# Binding a strand edge and its neighboring helix

An exposed β-strand offers backbone hydrogen bonds, but almost any other strand can supply those. A binder must also fit the oily and charged side chains around it. Here the target is an NADPH-dependent FMN reductase-like domain-containing protein from Dermabacter, and the 88-residue minibinder meets it with a strand and two helices.

Target sequence: MSRALESLAKETTTFDVEFADLKDVNLPFLDELDHPRSGNYERPHTRAWAATVARADAIVWATPQYNGSFSAPLENAIDYLAAEWEGKPLGIIAWGYSNGGLDAARALTPVAASLRMDLVEPLLGYTSYGADLKDGSLTVSEEWKRNATTLLKGLEERAA

Starting binder: GKKSGNSPYPKVIILLRGNPDRLVAAYLPVIEAYKKEPDSEEYKEILEDELEDVEEDIEKAEKSDDPDKEETIKKLEKLKEKLEEALQ

This is the structural model for those sequences.
Amino acid sequence: MSRALESLAKETTTFDVEFADLKDVNLPFLDELDHPRSGNYERPHTRAWAATVARADAIVWATPQYNGSFSAPLENAIDYLAAEWEGKPLGIIAWGYSNGGLDAARALTPVAASLRMDLVEPLLGYTSYGADLKDGSLTVSEEWKRNATTLLKGLEERAA
Amino acid sequence: GKKSGNSPYPKVIILLRGNPDRLVAAYLPVIEAYKKEPDSEEYKEILEDELEDVEEDIEKAEKSDDPDKEETIKKLEKLKEKLEEALQ
């Protein structure tokens, strides 16, 4: 999925794409004393994360769905910051077994609204079953590619 | 593999248009934090990694056909100098 999105972004937009895999970013549960709206970050990992988000011209939140919601590492990474998110164009991609993760994607929309992000549609879902996952590479449908392209071009337009 | 097709870990995907002003603004607070804590190995690593990225961005810009590339390179060189000064 990430490789497909990166390829589409290169083919259809002027974006460079960087992935912050939250396993690798490895933020502890939020450990800042001051509220993120203060901008008073004390921890080096918080300042590194803030810089990573601040440099973005547009953001995509990408999450698995668990129990109808997005996963805890994403919530934690979002909670660390405030101003760095504000006003940025945002896309949401999710994946899951039964409904392509779209319940998780929808659960993120009030979070994006609270942060005053510029949410761009469509919310993108991917069902994680089927033959296209069995051959050792991820294969996305033509419909997914069309929706992803719409999202990416919308993000590029808003980032202008 | 199974890992690549359905990773359980969420990601934040950073979409970039090569805006050096945004890059400068993003890293100035880290540089200032390191000046206050010069013994911090964590801040040092963050700035060293960014210096490498900036050097790569300069090379990429030099090879590009972007009509604004000279302005972009000038701003990136200024950031590179700030990073080098902080790390000396």

All structures are models, and computation rather than experiment decides whether binding rises, falls or holds steady. Each design is compared with the template, the best design so far. Mutations are always in the binder.

## 1. K11P and Y43F

Problem: Binder Lys11 makes a salt bridge with target Asp21 and a backbone hydrogen bond with Ala62. Tyr43, in the binder's second helix, rests on target Pro44 and Arg47. What do K11P and Y43F do?

Solution: The pair is predicted to strengthen binding and becomes the template. Phe43 keeps tyrosine's contacts, while the strand slides by one residue: Pro11 now hydrogen-bonds to target Leu22 and nestles against Thr63, Pro73 and Leu74. Proline lacks a backbone NH, which may encourage the slide, but neither mutation is tested alone.

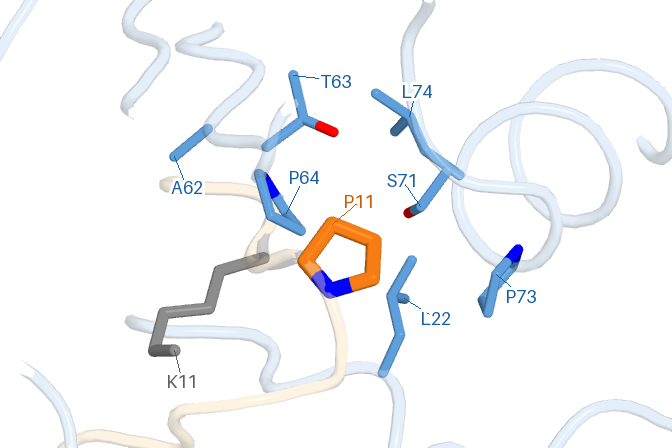
K11P near target Leu22, Pro73 and Leu74, with the old side chain gray, the new one orange and target residues blue. Only one of the repeated predictions is pictured each time, with dashes for its possible hydrogen bonds; only those that persist from model to model count as bonds in the text.

## 2. E42L

Problem: Glu42, in the binder's second helix, touches only target Pro44. How does leucine compare?

Solution: Predicted binding weakens sharply, and the binder cannot be placed reliably. A single proline contact hardly explains this. The negative charge may matter near target Arg43 and Arg47, although no salt bridge is seen.

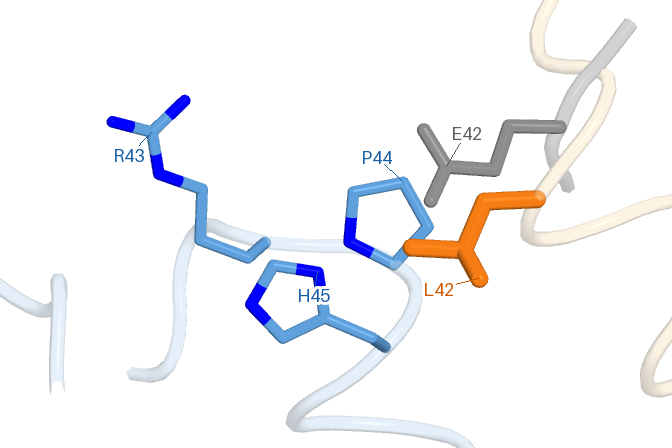
E42L near target Arg43, Pro44 and His45, with the variant laid onto the earlier pose.

## 3. L15I and A26L

Problem: Binder Leu15 pairs its backbone with target Glu18 and touches Thr52 and Ala56. Ala26, in the binder's first helix, lies against target Ala54 and Arg55. What follows from L15I and A26L?

Solution: This design is predicted to bind far more weakly, with no dependable pose. Isoleucine branches closer to the backbone, and leucine adds bulk between two helices. Either could spoil the fit.

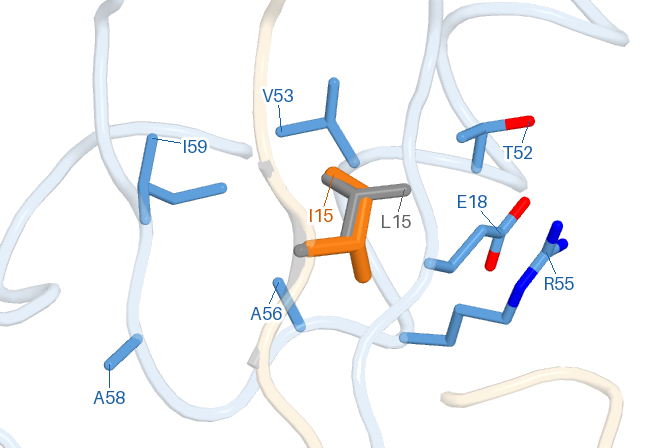
L15I beside target Glu18, Thr52 and Ala56.

## 4. L15N, L16F, F43Y and I46V

Problem: Next to binder Leu15, Leu16 fits among target Phe15, Val17, Ala58 and Leu155. Binder Phe43 and Ile46 both touch target Pro44, and reach Arg47 and Ala48 respectively. How do L15N, L16F, F43Y and I46V fare together?

Solution: They are predicted to weaken binding greatly. Asn15 only grazes the target, Phe16 loses Ala58 and Leu155, and Val46 loses Pro44. Tyr43 gains a hydrogen bond to target Arg47, but the poorer strand pairing and packing probably outweigh it.

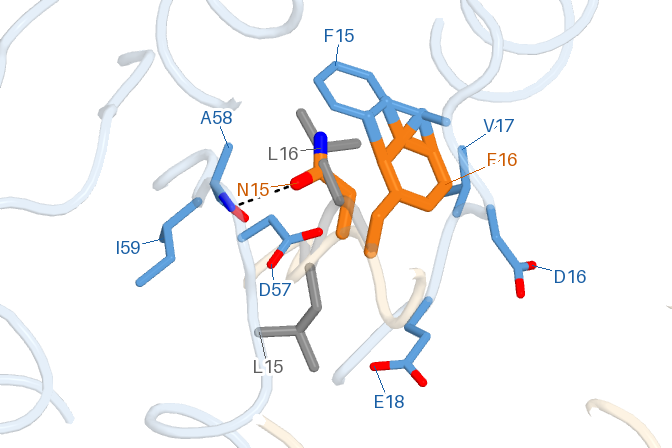
L16F and L15N along target Phe15, Val17, Glu18 and Asp57.

## 5. E42M

Problem: Methionine is unbranched and flexible, like glutamate, but uncharged. What happens when it replaces binder Glu42 beside target Pro44?

Solution: Much weaker binding is predicted, and no convincing pose emerges. Two differently shaped hydrophobic residues now give the same result, suggesting that glutamate's charge or polarity matters here.

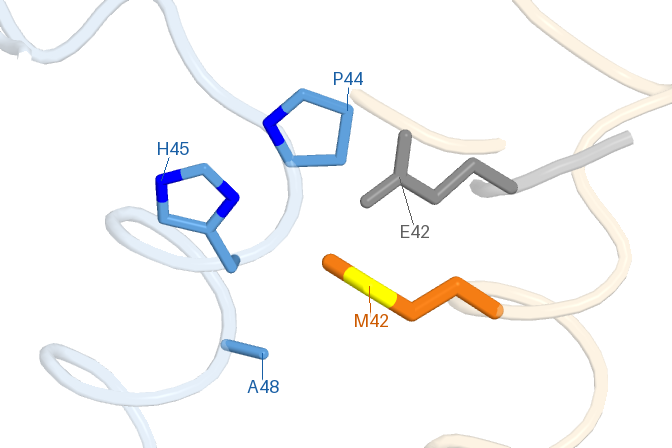
E42M near target Pro44, His45 and Ala48.

## 6. G5F, S7R, P10L and A26R

Problem: In the binder's opening loop, Gly5 and Ser7 have no lasting target contacts, and Pro10 touches target Lys23. Binder Ala26 faces target Ala54 and Arg55. What is the effect of G5F, S7R, P10L and A26R?

Solution: The design is predicted to bind much more weakly, and its placement is uncertain. Arg26 would bring bulk and positive charge toward target Arg55, a plausible cost, though the loop mutations may contribute.

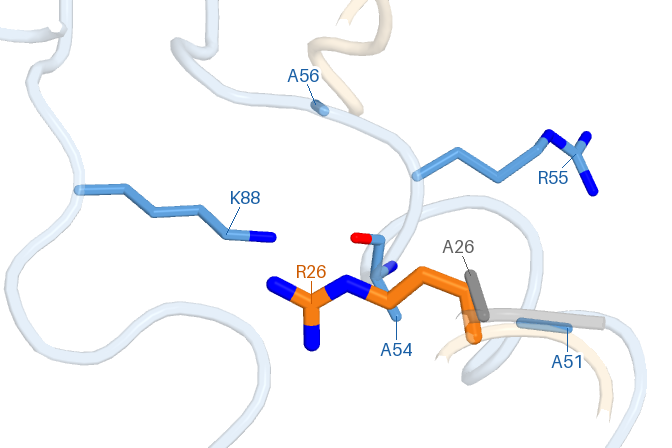
A26R near target Ala54, Arg55 and Lys88, with the variant laid onto the earlier pose.

## 7. P11M and I14S

Problem: Binder Pro11 sits against target Leu22, Pro73 and Leu74. Binder Ile14 contacts target Leu5 and Phe19 and pairs with the Val60 backbone. Where do P11M and I14S lead?

Solution: Predicted binding is essentially unchanged, and the template stays. The strand slides back, with Met11 hydrogen-bonding to target Ala62 and Ser14 to Glu18, both through the backbone. A second alignment apparently compensates for the lost contacts.

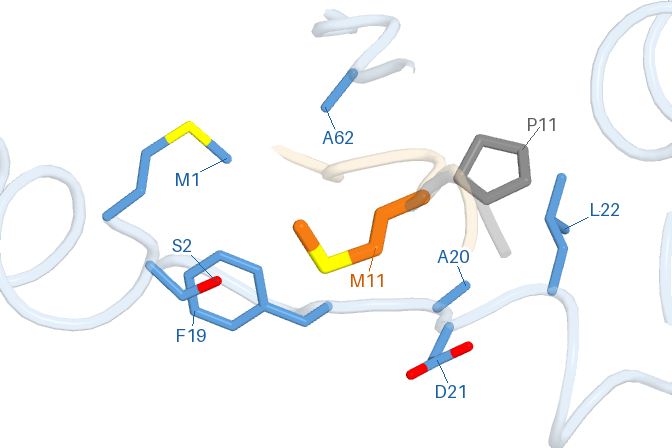
P11M near target Ala20, Asp21 and Ala62.

## 8. L16K

Problem: Binder Leu16 lies among target Phe15, Val17, Ala58 and Leu155, and its backbone bonds to Asp57 and Ala58. What does lysine do here?

Solution: L16K is predicted to bind more tightly and becomes the template. The strand returns to its starting alignment, where Lys16 pairs with the backbone of target Asp16 and forms salt bridges with Asp16 and Glu18. Lysine probably favors this alignment because it trades an oily site for acidic partners, despite nearby target Arg55.

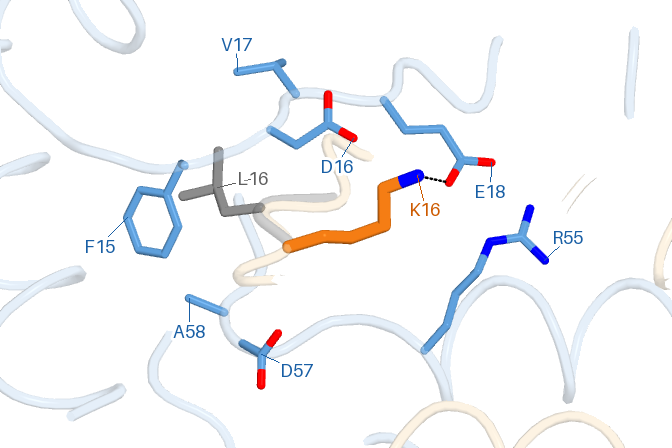
L16K beside target Asp16, Glu18 and Arg55.

## 9. K3I and A26E

Problem: Binder Lys3 has no persistent target contact, while Ala26 sits against target Ala54 and Arg55. How does the interface respond to K3I and A26E?

Solution: The mutations are predicted to weaken binding severely. Ile3 stays free, and the first helix moves: binder Arg22 leaves target Arg55, and Glu26 ends up near the like-charged target Glu156. Although glutamate could attract Arg55, it seems too large for alanine's place.

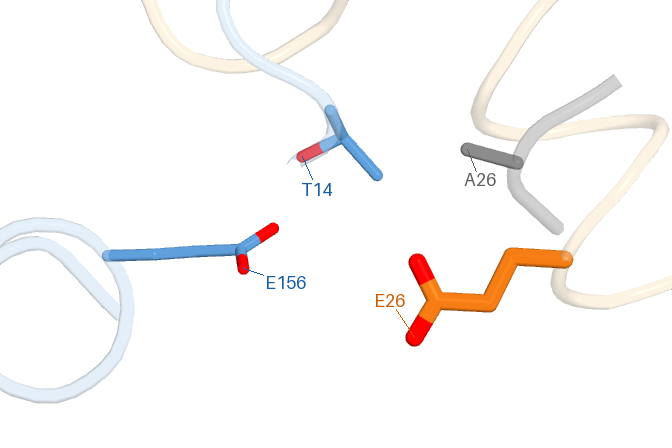
A26E with target Thr14 and Glu156, with the old binder laid onto the new pose.

## 10. Y9K, I14K, E42Q and E50R

Problem: Binder Tyr9 touches target Leu22, Lys23 and Pro73, and Ile14 now touches Glu18, Thr52 and Ala56. Binder Glu42 meets target Pro44, while Glu50 skims Ala51. What comes of Y9K, I14K, E42Q and E50R?

Solution: Far weaker binding is predicted, without a trustworthy pose. Every mutation makes the binder more positive, which may suit target Lys23, Arg47 and Arg55 poorly. No single cause can be assigned.

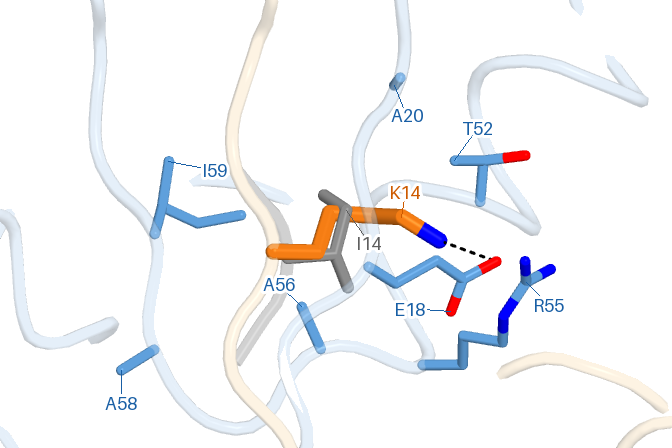
I14K near target Glu18, Thr52 and Ala56.

## 11. E50Y

Problem: Glu50, in the binder's second helix, only brushes target Ala51. What difference does tyrosine make?

Solution: Binding is predicted to stay about level, so the template is retained. Tyr50 settles against target Ala51, but binder Asp53 loses its salt bridge to target Arg55. Gain and loss may cancel.

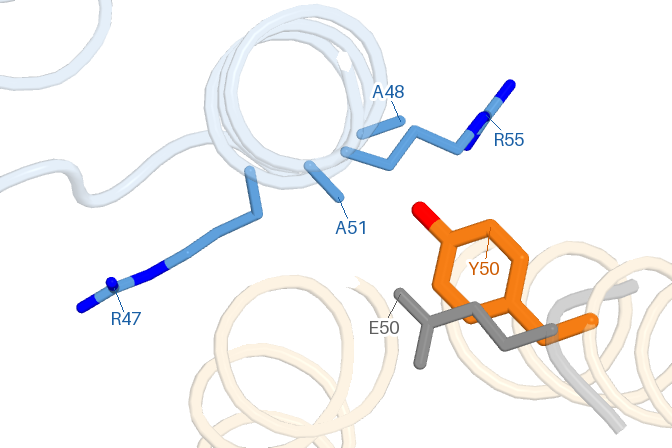
E50Y near target Arg47, Ala51 and Arg55.

## 12. A26L

Problem: Binder Ala26 lies against target Ala54 and Arg55. How does A26L behave by itself?

Solution: It is predicted to bind far more weakly. Leu26 finds no stable contact, and binder Arg22 and Leu23 part from target Arg55. Leucine, arginine and glutamate have all accompanied large losses here, so size is the likely common cause.

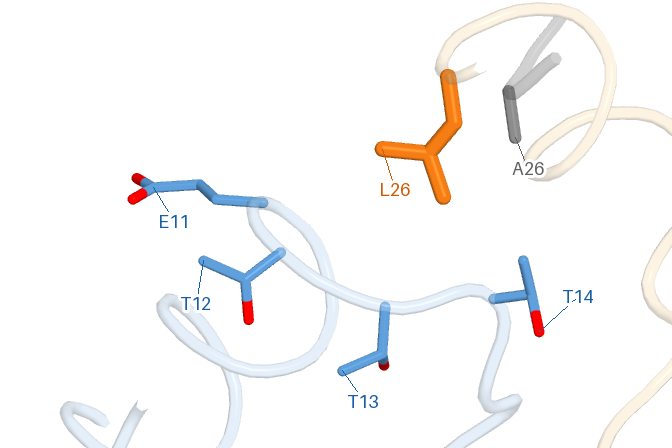
A26L with target Glu11 through Thr14, with the old binder laid onto the new pose.

## 13. P8A and I14D

Problem: Binder Pro8 touches target Tyr66, and its backbone hydrogen-bonds to Ser71. Binder Ile14 lies against target Glu18, Thr52 and Ala56. What do P8A and I14D change?

Solution: Predicted binding drops steeply. Ala8 retains the loop contacts, but Asp14 sits near negative target Glu18, and binder Lys16 loses its salt bridge to target Asp16. Since a design with serine at 14 holds level, charge is a likelier cause than lost bulk, though P8A is not excluded.

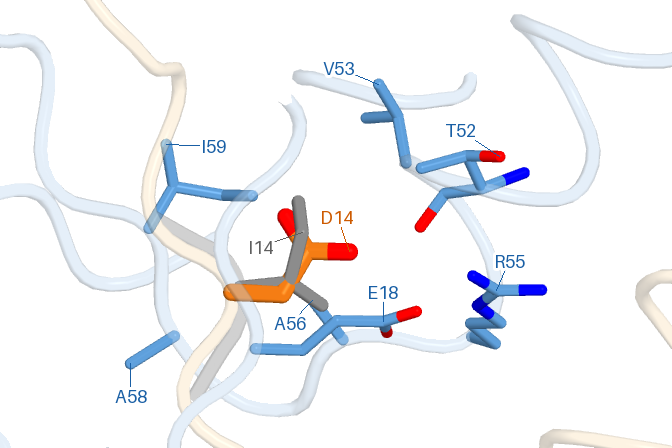
I14D beside target Glu18, Thr52 and Ala56.

## 14. K16R, F43Y, E50Y and D57Q

Problem: Binder Lys16 bridges target Asp16 and Glu18, and Phe43 rests on target Pro44 and Arg47. Binder Glu50 grazes target Ala51, and binder Asp57 has no regular partner. What results from K16R, F43Y, E50Y and D57Q?

Solution: The combination is predicted to strengthen binding and becomes the template. Arg16 keeps the salt bridge to target Glu18, and Tyr43 adds a hydrogen bond to Arg47. Tyr50 makes only light contact, and Gln57 none that lasts. The new hydrogen bond may help, but the credit cannot be divided.

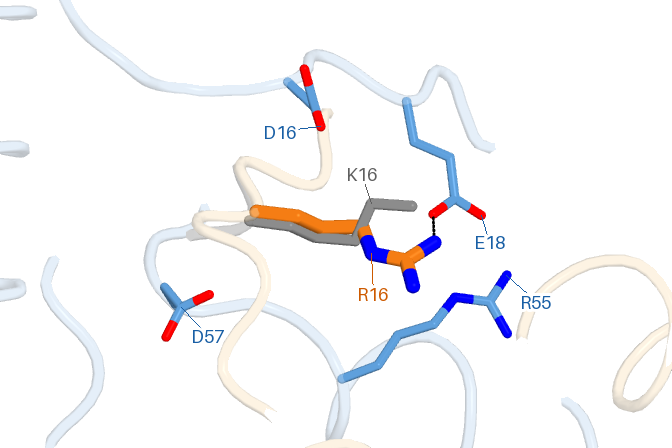
K16R near target Asp16, Glu18 and Arg55.

## 15. Y9R, I13L, R22K and Y43V

Problem: Binder Tyr9 touches target Leu22, Lys23 and Pro73, and Ile13 touches Phe19 and Val60. Binder Arg22 binds target Asp57 and the Ala56 backbone, while Tyr43 engages Pro44 and Arg47. How do Y9R, I13L, R22K and Y43V compare?

Solution: They are predicted to weaken binding. Leu13 preserves its contacts, but Arg9 loses target Leu22, Lys22 loses arginine's salt bridge and hydrogen bond, and Val43 no longer reaches Arg47. These losses probably add up.

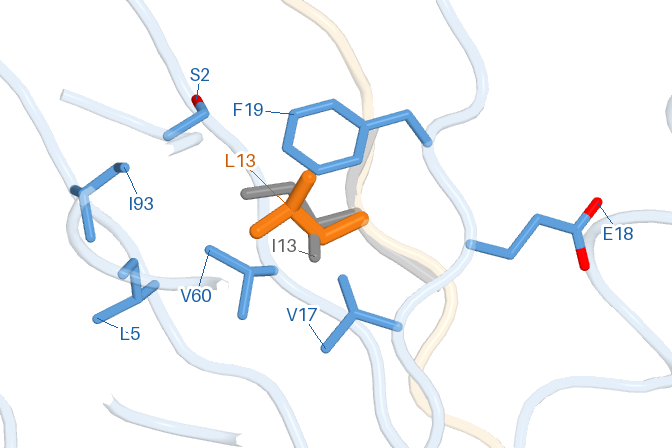
I13L near target Leu5, Phe19 and Val60.

## 16. Y9F, P10K, R22L and Y27H

Problem: Binder Tyr9 and Pro10 both contact target Leu22, with Pro10 also fitting against Ala62, Thr63 and Pro64. Binder Arg22 pairs with target Asp57, and Tyr27 hydrogen-bonds to Arg55. What do Y9F, P10K, R22L and Y27H bring?

Solution: This design is predicted to bind more weakly. Lys10 leaves proline's niche for a salt bridge with target Asp21, Phe9 and His27 make only glancing contact, and Leu22 cannot form a salt bridge. The new charge pair apparently does not repay the losses.

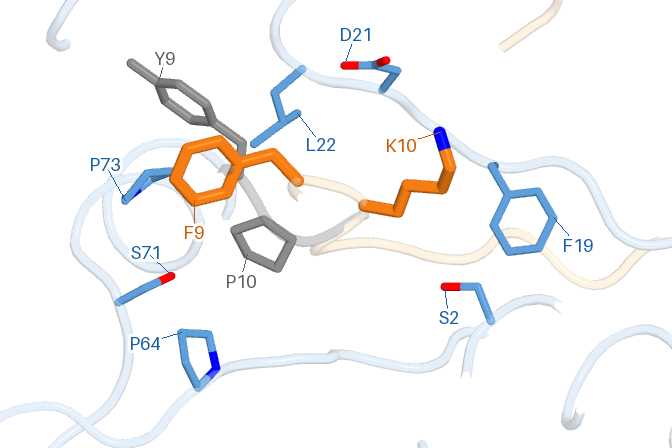
P10K and Y9F near target Asp21, Leu22 and Pro73.

## 17. I13Y

Problem: Binder Ile13 contacts target Phe19 and pairs with the Val60 backbone. What is the effect of tyrosine?

Solution: No appreciable change in binding is predicted, and the template stands. Tyr13 keeps these contacts, reaches target Leu5 and hydrogen-bonds to the Ser2 backbone. The site seems roomy, though the extra contacts bring no evident gain.

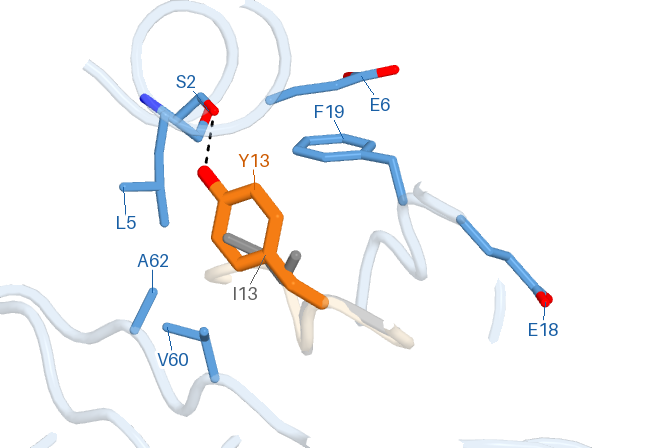
I13Y near target Ser2, Leu5, Phe19 and Val60.

## What this target favors

Design 14 is best overall. It carries K11P, L16R, E50Y and D57Q relative to the start, with Tyr43 restored. It is predicted to bind far more tightly than the starting binder, through a confidently modelled interface.

Final binder: GKKSGNSPYPPVIILRRGNPDRLVAAYLPVIEAYKKEPDSEEYKEILEDYLEDVEEQIEKAEKSDDPDKEETIKKLEKLKEKLEEALQ

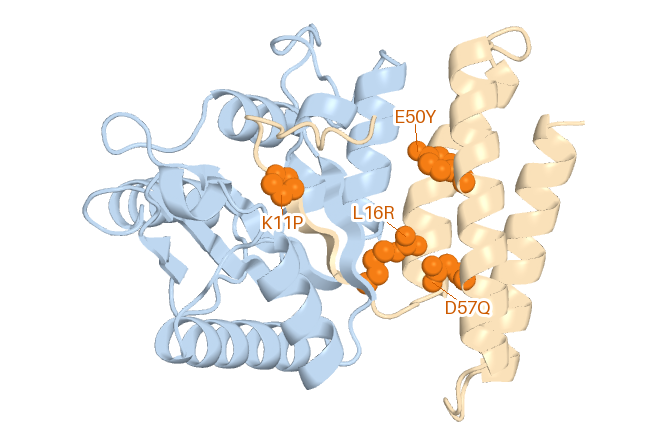
The final complex, with the target pale blue, the binder pale orange and side chains that differ from the start as orange spheres.

The predictions favor a binder strand at positions 11–16 that pairs with target Asp16–Ala20 on one side and Asp57–Val60 on the other. Tyr9 and Pro10 lead into it by target Leu22. Positions 12–15 carry hydrophobic side chains, with room for tyrosine at 13, and lysine or arginine at 16 meets target Glu18.

In the binder's helices, the predictions favor small Ala26 and acidic Glu42. They also support keeping Arg22 against target Asp57, Tyr27 against Arg55 and an aromatic ring at 43 against Pro44 and Arg47, although these are changed only in combination. They argue against bulk at 26, hydrophobic replacements at 42 and, less certainly, charge at 14.